Editing a nanobody against bacterial thioredoxin

The starting design was a 123-residue nanobody that sat against bacterial thioredoxin, a small redox protein, at its active-site loop. All the structures and outcomes below were computed rather than measured, so real binding may differ.

Target: MSAEESAVKAVDGGSFAAAVIERSAQLPVLVDFWAEWCGPCKAVAPVLEELAARHAGKLEVVKLDVDASRDCAVEHAITGIPTVILFKDGQPVARETGALPLEQYAALVQPHLS

Starting binder: QVQLQESGGGLVQAGGSLRLSCTASGRDFIIPEMGWFRQAPGKDREFVAAIRWKGGKTDNAGSVKGRFTISRDNAKNTVYLQMNSLKPEDTAVYYCAALVKYPDNPFMVQEYWGQGTQVTVSS

Modelled complex:
Amino acid sequence: MSAEESAVKAVDGGSFAAAVIERSAQLPVLVDFWAEWCGPCKAVAPVLEELAARHAGKLEVVKLDVDASRDCAVEHAITGIPTVILFKDGQPVARETGALPLEQYAALVQPHLS
Amino acid sequence: QVQLQESGGGLVQAGGSLRLSCTASGRDFIIPEMGWFRQAPGKDREFVAAIRWKGGKTDNAGSVKGRFTISRDNAKNTVYLQMNSLKPEDTAVYYCAALVKYPDNPFMVQEYWGQGTQVTVSS
Repeated sequence: MSAEESAVKAVDGGSFAAAVIERSAQLPVLVDFWAEWCGPCKAVAPVLEELAARHAGKLEVVKLDVDASRDCAVEHAITGIPTVILFKDGQPVARETGALPLEQYAALVQPHLS
Repeated sequence: QVQLQESGGGLVQAGGSLRLSCTASGRDFIIPEMGWFRQAPGKDREFVAAIRWKGGKTDNAGSVKGRFTISRDNAKNTVYLQMNSLKPEDTAVYYCAALVKYPDNPFMVQEYWGQGTQVTVSS
């Protein structure tokens, strides 16, 4: 397992429509809303990497820096971080705030996988 | 609820100095980290500096390293940004920010922002 390769790719407010909304018509997209100076966000990052790897081909996981993309974070009502939102067919279908164990994220996404 | 009040912005000639202050107020919270961000017109908000409440560890963006120093006064819940050797490219609205942790949810933080203070560096 290479520490230099990440299954979780960064998106921003400019790429959100294509990388998340339109992409979610093909397979569900889980967006990790995070910030560089957020300890819990960084603690959960390896958990979300594992989630992405476990569901390769069935789920895409991306991350968005809420400090760099403030308008996007506000549009999605992000008040606490980390927050994940699952998009399917262009719509948010699940969300959860706080750093969670892997199996809780897995349970969050499982009903929406095809 | 946390409120942040910035002060100290203004107009200064290139090469000059300014000191920004930010005071946090509110109840029933822990602020593990406070910092400064800035936003120039038409650009994304960018990180400038942060200081950890416990231990006082600081972090600075590369573009301001060696010129800006963040410090704190725990008794006043106040952080300072000392800005030296100012350049026209430092012109921006500077925002104070705090990461807030509440005892009943240790697995997340909430970001709070001040209203911003304008810094203008003339050539």

Numbering runs sequentially along each chain and follows no antibody scheme. The binder's Glu33, Phe37, Ala50, Ala97 and Leu99 gathered around target Trp37. In its CDR3 loop, Phe107 and Val109 made backbone hydrogen bonds to target Ala99 and Ile81, respectively, while Glu111 formed a salt bridge with target Arg70. Each mutant was made from the best design so far, the current lead.

The first mutant was E111F, in CDR3, and once it was introduced the predicted interaction stayed about the same. Besides its salt bridge, Glu111 had hydrogen-bonded to target Trp37 and touched Ile81, but it also lay near the like charge of target Asp67. Phenylalanine instead rested on target Thr79 and made a backbone hydrogen bond with it. The pose shifted, bringing binder Pro32 against target Trp37 and letting binder Glu33 hydrogen-bond to that ring. The gains and losses may have cancelled, and the edit was not kept.

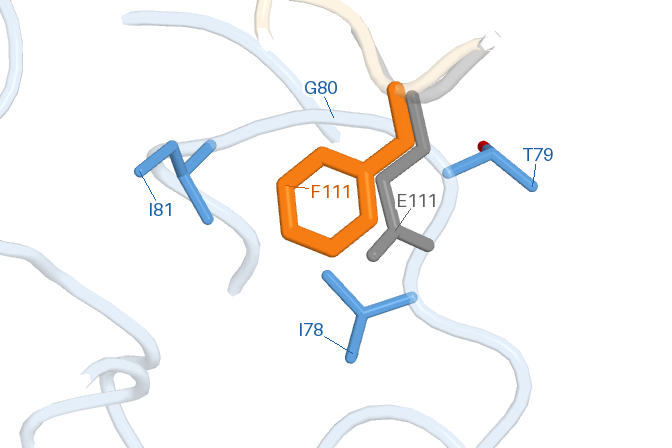
E111F near target Ile78, Thr79, Gly80 and Ile81, with the old binder laid onto the new pose, the old side chain in gray, the new one in orange and target residues in blue. Each close-up shows one of several predicted models, with close polar atoms joined by dashes; a bond that most other predictions lack is treated as absent in the text.

The predicted affinity of L99F, also in CDR3, was far lower than that of the current lead. Leu99 had rested against target Trp37, and with phenylalanine there the binder could not be placed reliably. A rigid phenyl ring may have fitted that space poorly, but there were no trustworthy new contacts to confirm it.

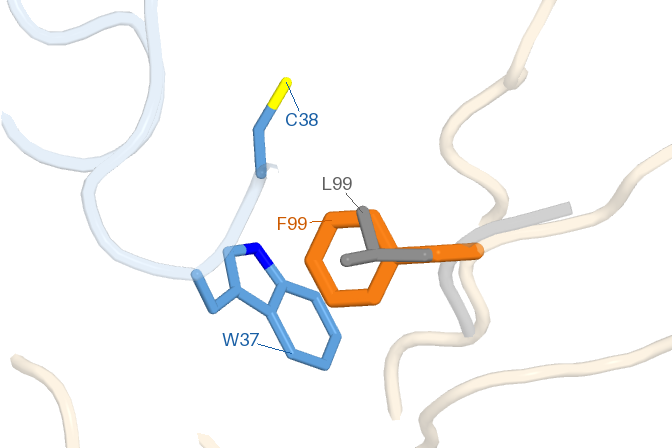
L99F laid onto the earlier pose, beside target Trp37 and Cys38.

E33Q, in CDR1, came back about level in predicted affinity and was set aside. Glutamine lay against target Trp37 as glutamate had, and binder Phe107 picked up a contact with target Gly98. The two side chains have similar shapes, so the charge at position 33 seemed to matter little in this pose.

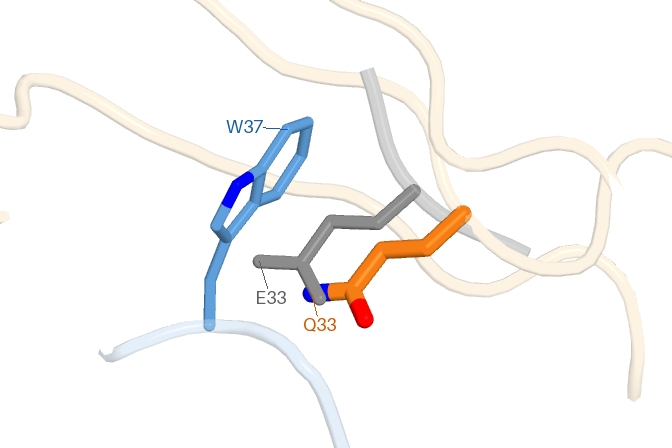
E33Q beside target Trp37.

Relative to the current lead, E111L made the modelled interaction weaker. Leucine touched target Trp37 and made a backbone hydrogen bond to Thr79, but gave up glutamate's hydrogen bond to Trp37 and its salt bridge with Arg70. Binder Phe107 and Gln110 also lost their packing against target Ala99 and Thr79. Since phenylalanine had removed the same charge at no net cost, this loosening along CDR3 may be the better explanation.

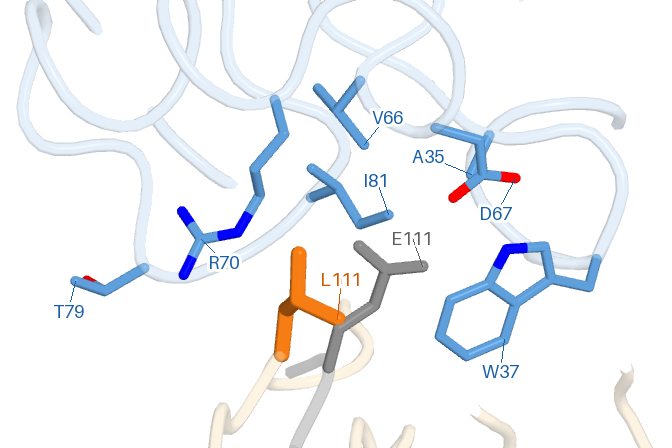
E111L among target Trp37, Asp67, Arg70, Thr79 and Ile81.

Carrying M34L, in CDR1, the modelled complex appeared far less stable than the current lead. Met34 had only grazed target Trp37, and the mutant had no dependable pose, so the contacts did not explain the result. This position usually points into a nanobody's core, where a branched replacement could disturb the support for neighboring interface residues.

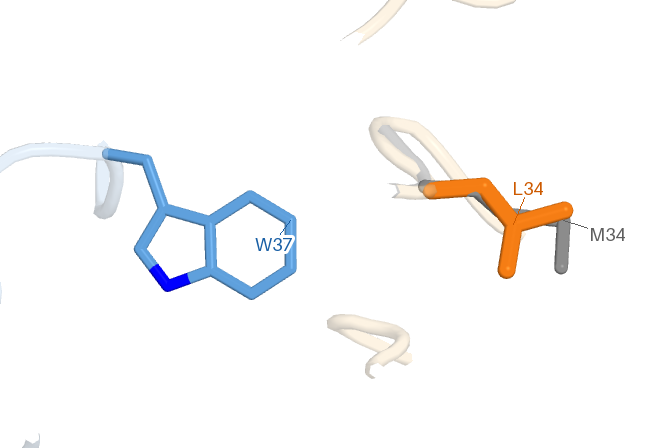
M34L laid onto the earlier pose, with target Trp37.

Predicted binding improved under M108V, in CDR3, and this mutant became the current lead. Methionine had leaned on target Thr97, whereas valine touched both Thr97 and Gly80. Binder Tyr102 also reached target Gly80, and binder Glu111 moved its packing from target Ile81 to Trp37. Valine favors an extended backbone, so it may have steadied the stretch between binder Phe107 and Val109, both of which bonded to the target's main chain.

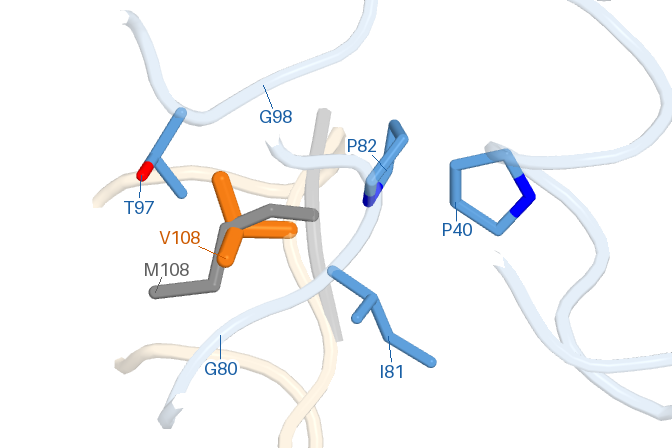
M108V with target Gly80, Ile81, Pro82, Thr97 and Gly98.

Once G35F was introduced into CDR1 of the new lead, the predicted interaction weakened sharply. Gly35 had made only glancing contact with target Trp37, and no reliable pose emerged with phenylalanine. Glycine has no side chain, so the added ring plausibly took up room needed by the tryptophan or by the binder residues around it.

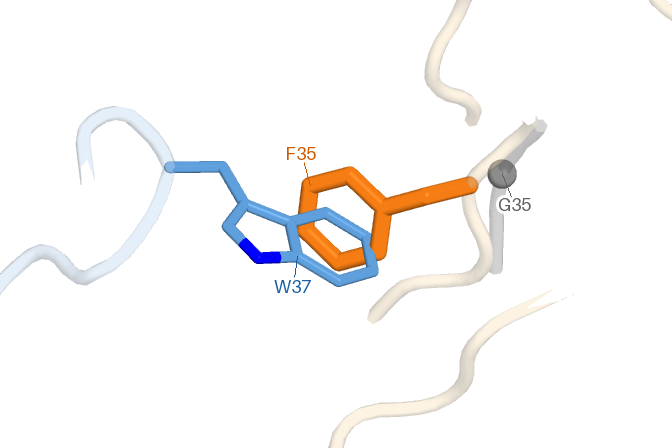
G35F laid onto the earlier pose, with target Trp37.

The computed affinity of A50S, in CDR2, seemed about the same as that of the current lead. Serine kept alanine's contact with target Trp37, and binder Glu111 regained its contact with target Ile81. The small hydroxyl was apparently tolerated without adding a hydrogen bond to the target, and the lead kept Ala50.

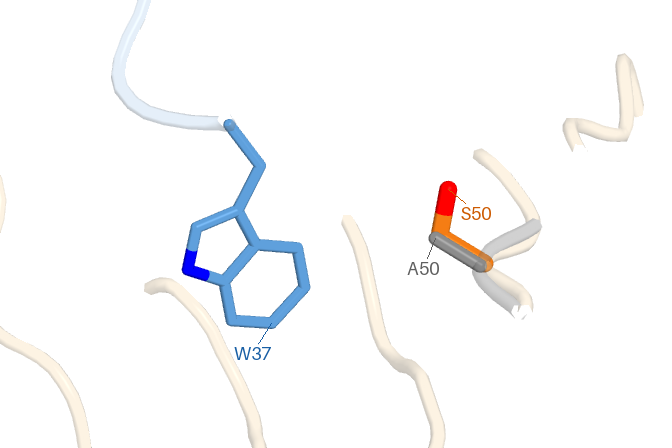
A50S beside target Trp37.

G35L sent predicted affinity far down. Where glycine had just brushed target Trp37, leucine left the binder without a credible placement. An aliphatic side chain had now fared as badly as an aromatic one, which suggested a problem with bulk or with losing glycine's backbone freedom.

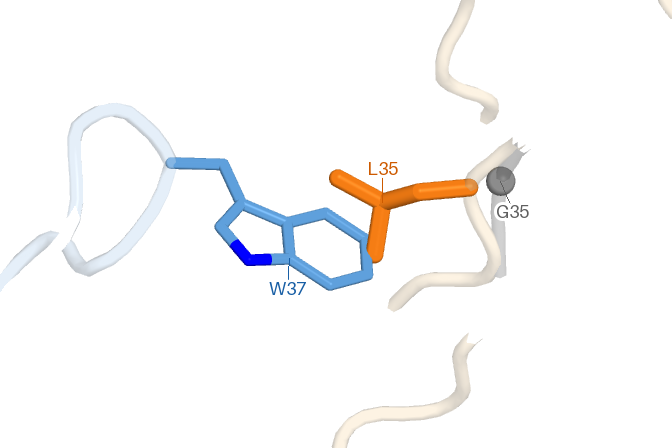
G35L and target Trp37, shown on the earlier pose.

Compared with the current lead, A97K, at the base of CDR3, made the predicted interaction far weaker. Alanine's methyl group had sat against target Trp37, while the lysine mutant could not be positioned with confidence. A long, charged side chain was probably hard to accommodate in a snug space beside an aromatic ring.

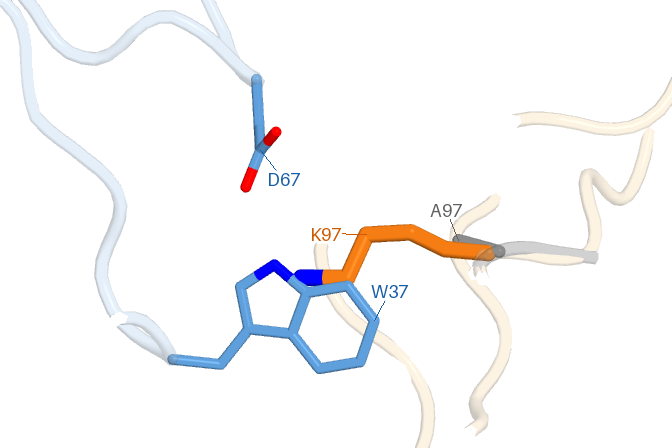
A97K laid onto the earlier pose, with target Trp37 and Asp67.

With G35H, the computed complex looked much less stable than the current lead. Again, glycine's slight contact with target Trp37 gave way to an uncertain pose. Histidine's polarity did not help, and all three replacements were consistent with a position that had very little room to spare.

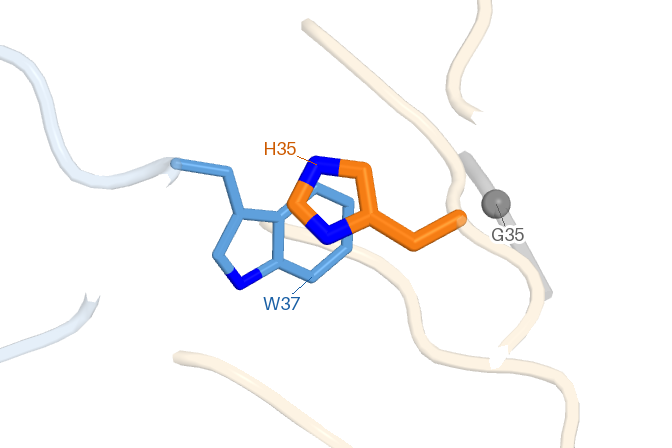
G35H next to target Trp37, overlaid on the earlier pose.

Predicted binding was severely impaired under A97I. Isoleucine might have been expected to extend alanine's hydrophobic contact with target Trp37, but it gave no reliable pose. Since both a charged and a nonpolar replacement fared so poorly, size was the likelier constraint at binder position 97.

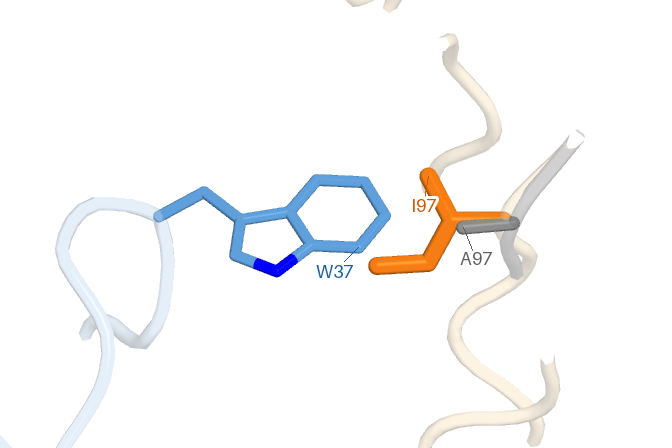
A97I laid onto the earlier pose, with target Trp37.

Once L99W was introduced, the predicted interaction strengthened greatly, and the edit joined M108V in the current lead. Leucine had touched only Trp37 on the target, whereas tryptophan also reached Thr79, Gly80 and Ile81. The binder shifted, so that its Pro32 met target Trp37 and its Glu33 formed a salt bridge with target Arg70, though close to the like charge of Asp67. Binder Phe37 came away from target Trp37 and Asp67.

The broad indole ring seemed to tie two target loops together. Aromatic character alone would not account for this, given the result with phenylalanine. Tryptophan's longer reach in the shifted pose may have made the difference, although L99F had been tried before M108V was present.

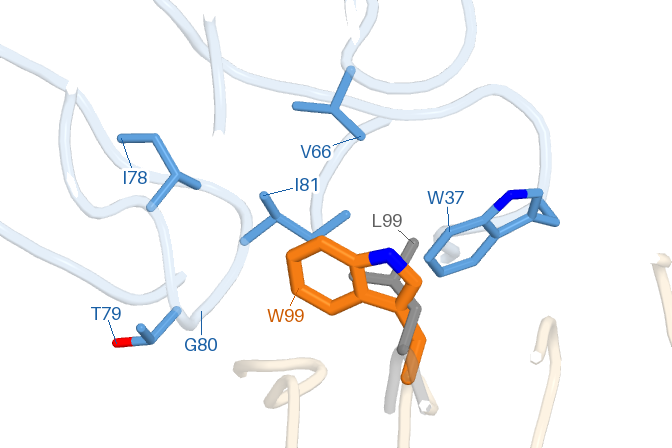
L99W with target Trp37, Val66, Thr79, Gly80 and Ile81, the old binder laid onto the new pose.

E111F was then tried on this background, and its predicted affinity was higher than that of the current lead, so it was carried forward. By now Glu111 had left its original partners and was resting on target Thr79, with a backbone hydrogen bond to it. Phenylalanine kept both interactions. Binder Trp99 traded target Thr79 for Val66, and binder Arg52 lost a salt bridge with target Asp67. With glutamate's charge no longer paired to the target, a nonpolar ring presumably had less to make up for, which would explain why a previously neutral edit now helped.

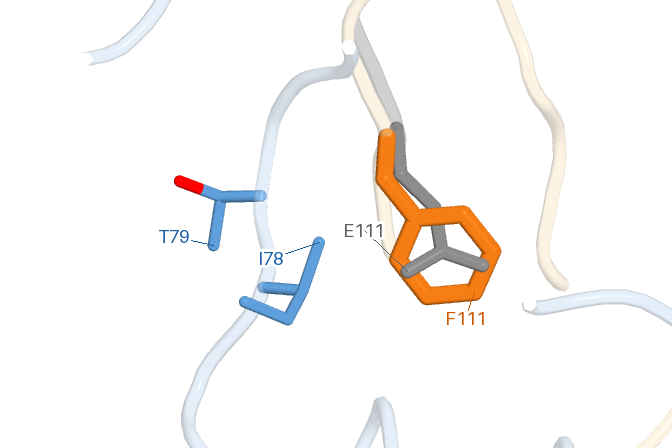
E111F beside target Ile78 and Thr79.

W99Q registered a steep drop in predicted affinity. Tryptophan had been nestled against target Trp37, Val66, Gly80 and Ile81, and glutamine replaced all of that with a hydrogen bond to Asp67. Binder Phe111 gained contacts with target Ile78 and Ile81, while binder Val109 lost target Pro40. A polar bond appeared to be a poor substitute for the surface covered by the indole.

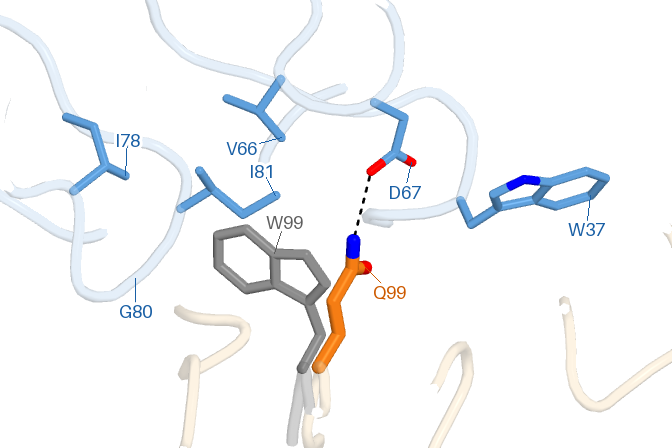
W99Q among target Trp37, Val66, Asp67, Gly80 and Ile81.

Relative to the current lead, V109M, in CDR3, made the computed interaction weaker. Valine had packed against target Trp37 and Pro40 while bonding to the backbone of Ile81. Methionine kept all of this and added packing against target Cys38 and Ile81, so the contacts alone did not explain the decline. A flexible side chain may have cost more to hold in place, or supported the extended backbone less well.

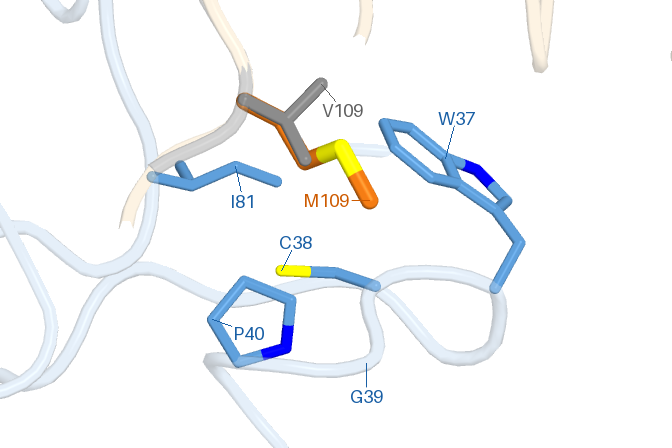
V109M with target Trp37, Cys38, Gly39, Pro40 and Ile81.

Carrying Q110H, one position further along CDR3, the modelled complex appeared about as stable as the current lead, and the edit was not adopted. Both side chains only skimmed target Thr79 and Gly80, which probably left little to gain or lose. Binder Arg52 recovered its salt bridge with target Asp67, while binder Val108 lost a contact with target Gly98.

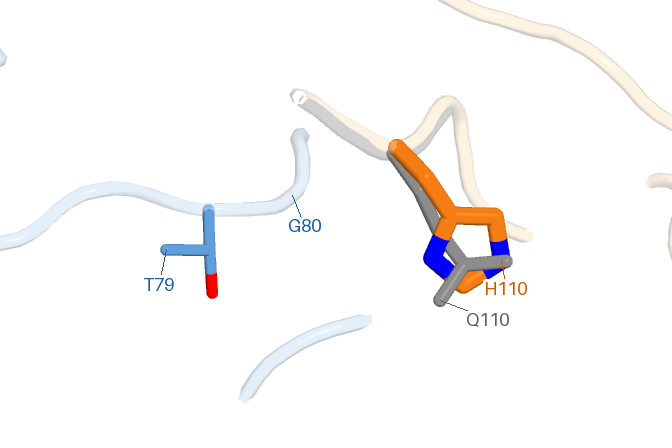
Q110H beside target Thr79 and Gly80.

Predicted binding was essentially preserved under P32I, in CDR1, and the lead stayed as it was. Isoleucine lay against target Trp37 just as proline had, although binder Phe37 lost contact with target Arg70. Either nonpolar side chain seemed able to cover this part of the tryptophan.

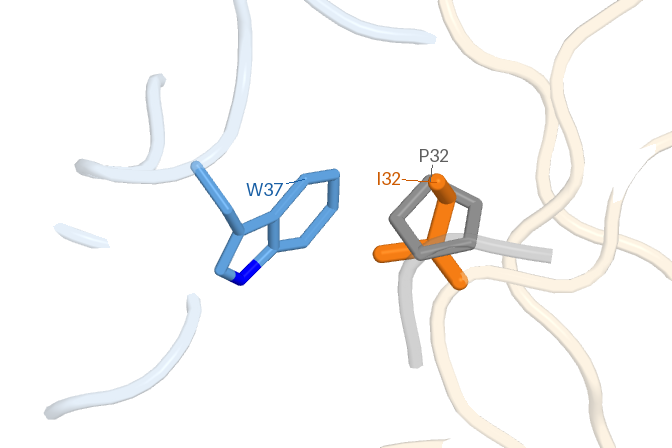
P32I beside target Trp37.

The best design overall carried M108V, L99W and E111F. It was predicted to bind far better than the starting nanobody, and its interface was modelled with confidence.

Final binder: QVQLQESGGGLVQAGGSLRLSCTASGRDFIIPEMGWFRQAPGKDREFVAAIRWKGGKTDNAGSVKGRFTISRDNAKNTVYLQMNSLKPEDTAVYYCAAWVKYPDNPFVVQFYWGQGTQVTVSS

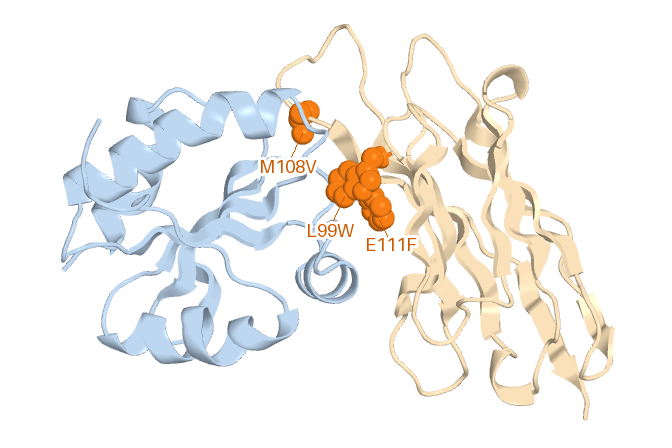
The whole final complex, with the target in pale blue, the binder in pale orange and the side chains changed by L99W, M108V and E111F as orange spheres.

Taken together, the predictions favored a binder that enclosed target Trp37 and reached across to the loop holding Thr79, Gly80 and Ile81. Tryptophan at binder position 99 was central to that arrangement. Further along CDR3, Phe107, Val109 and Phe111 made backbone hydrogen bonds to target Ala99, Ile81 and Thr79, respectively. Compact valine was preferred to methionine at both 108 and 109, and phenylalanine at 111 helped only in the design that already had Val108 and Trp99.

Around that center, binder Glu33 and Asp59 paired with target Arg70, binder Arg52 paired with target Glu36, and the framework's Phe37, Phe47 and Trp113 rested on the target helix bearing Arg70 and Val74. Most of these binder residues were never edited, so their individual worth remained unknown. Binder positions 32, 50 and 110 each tolerated the one replacement tried, as did 33 in the starting pose.

The predictions argued against bulky replacements for binder Gly35 and Ala97, leucine in place of Met34, and phenylalanine or glutamine at 99. They favored leaving room for the target's tryptophan and adding hydrophobic surface beside it, while keeping CDR3 paired with the target's backbone.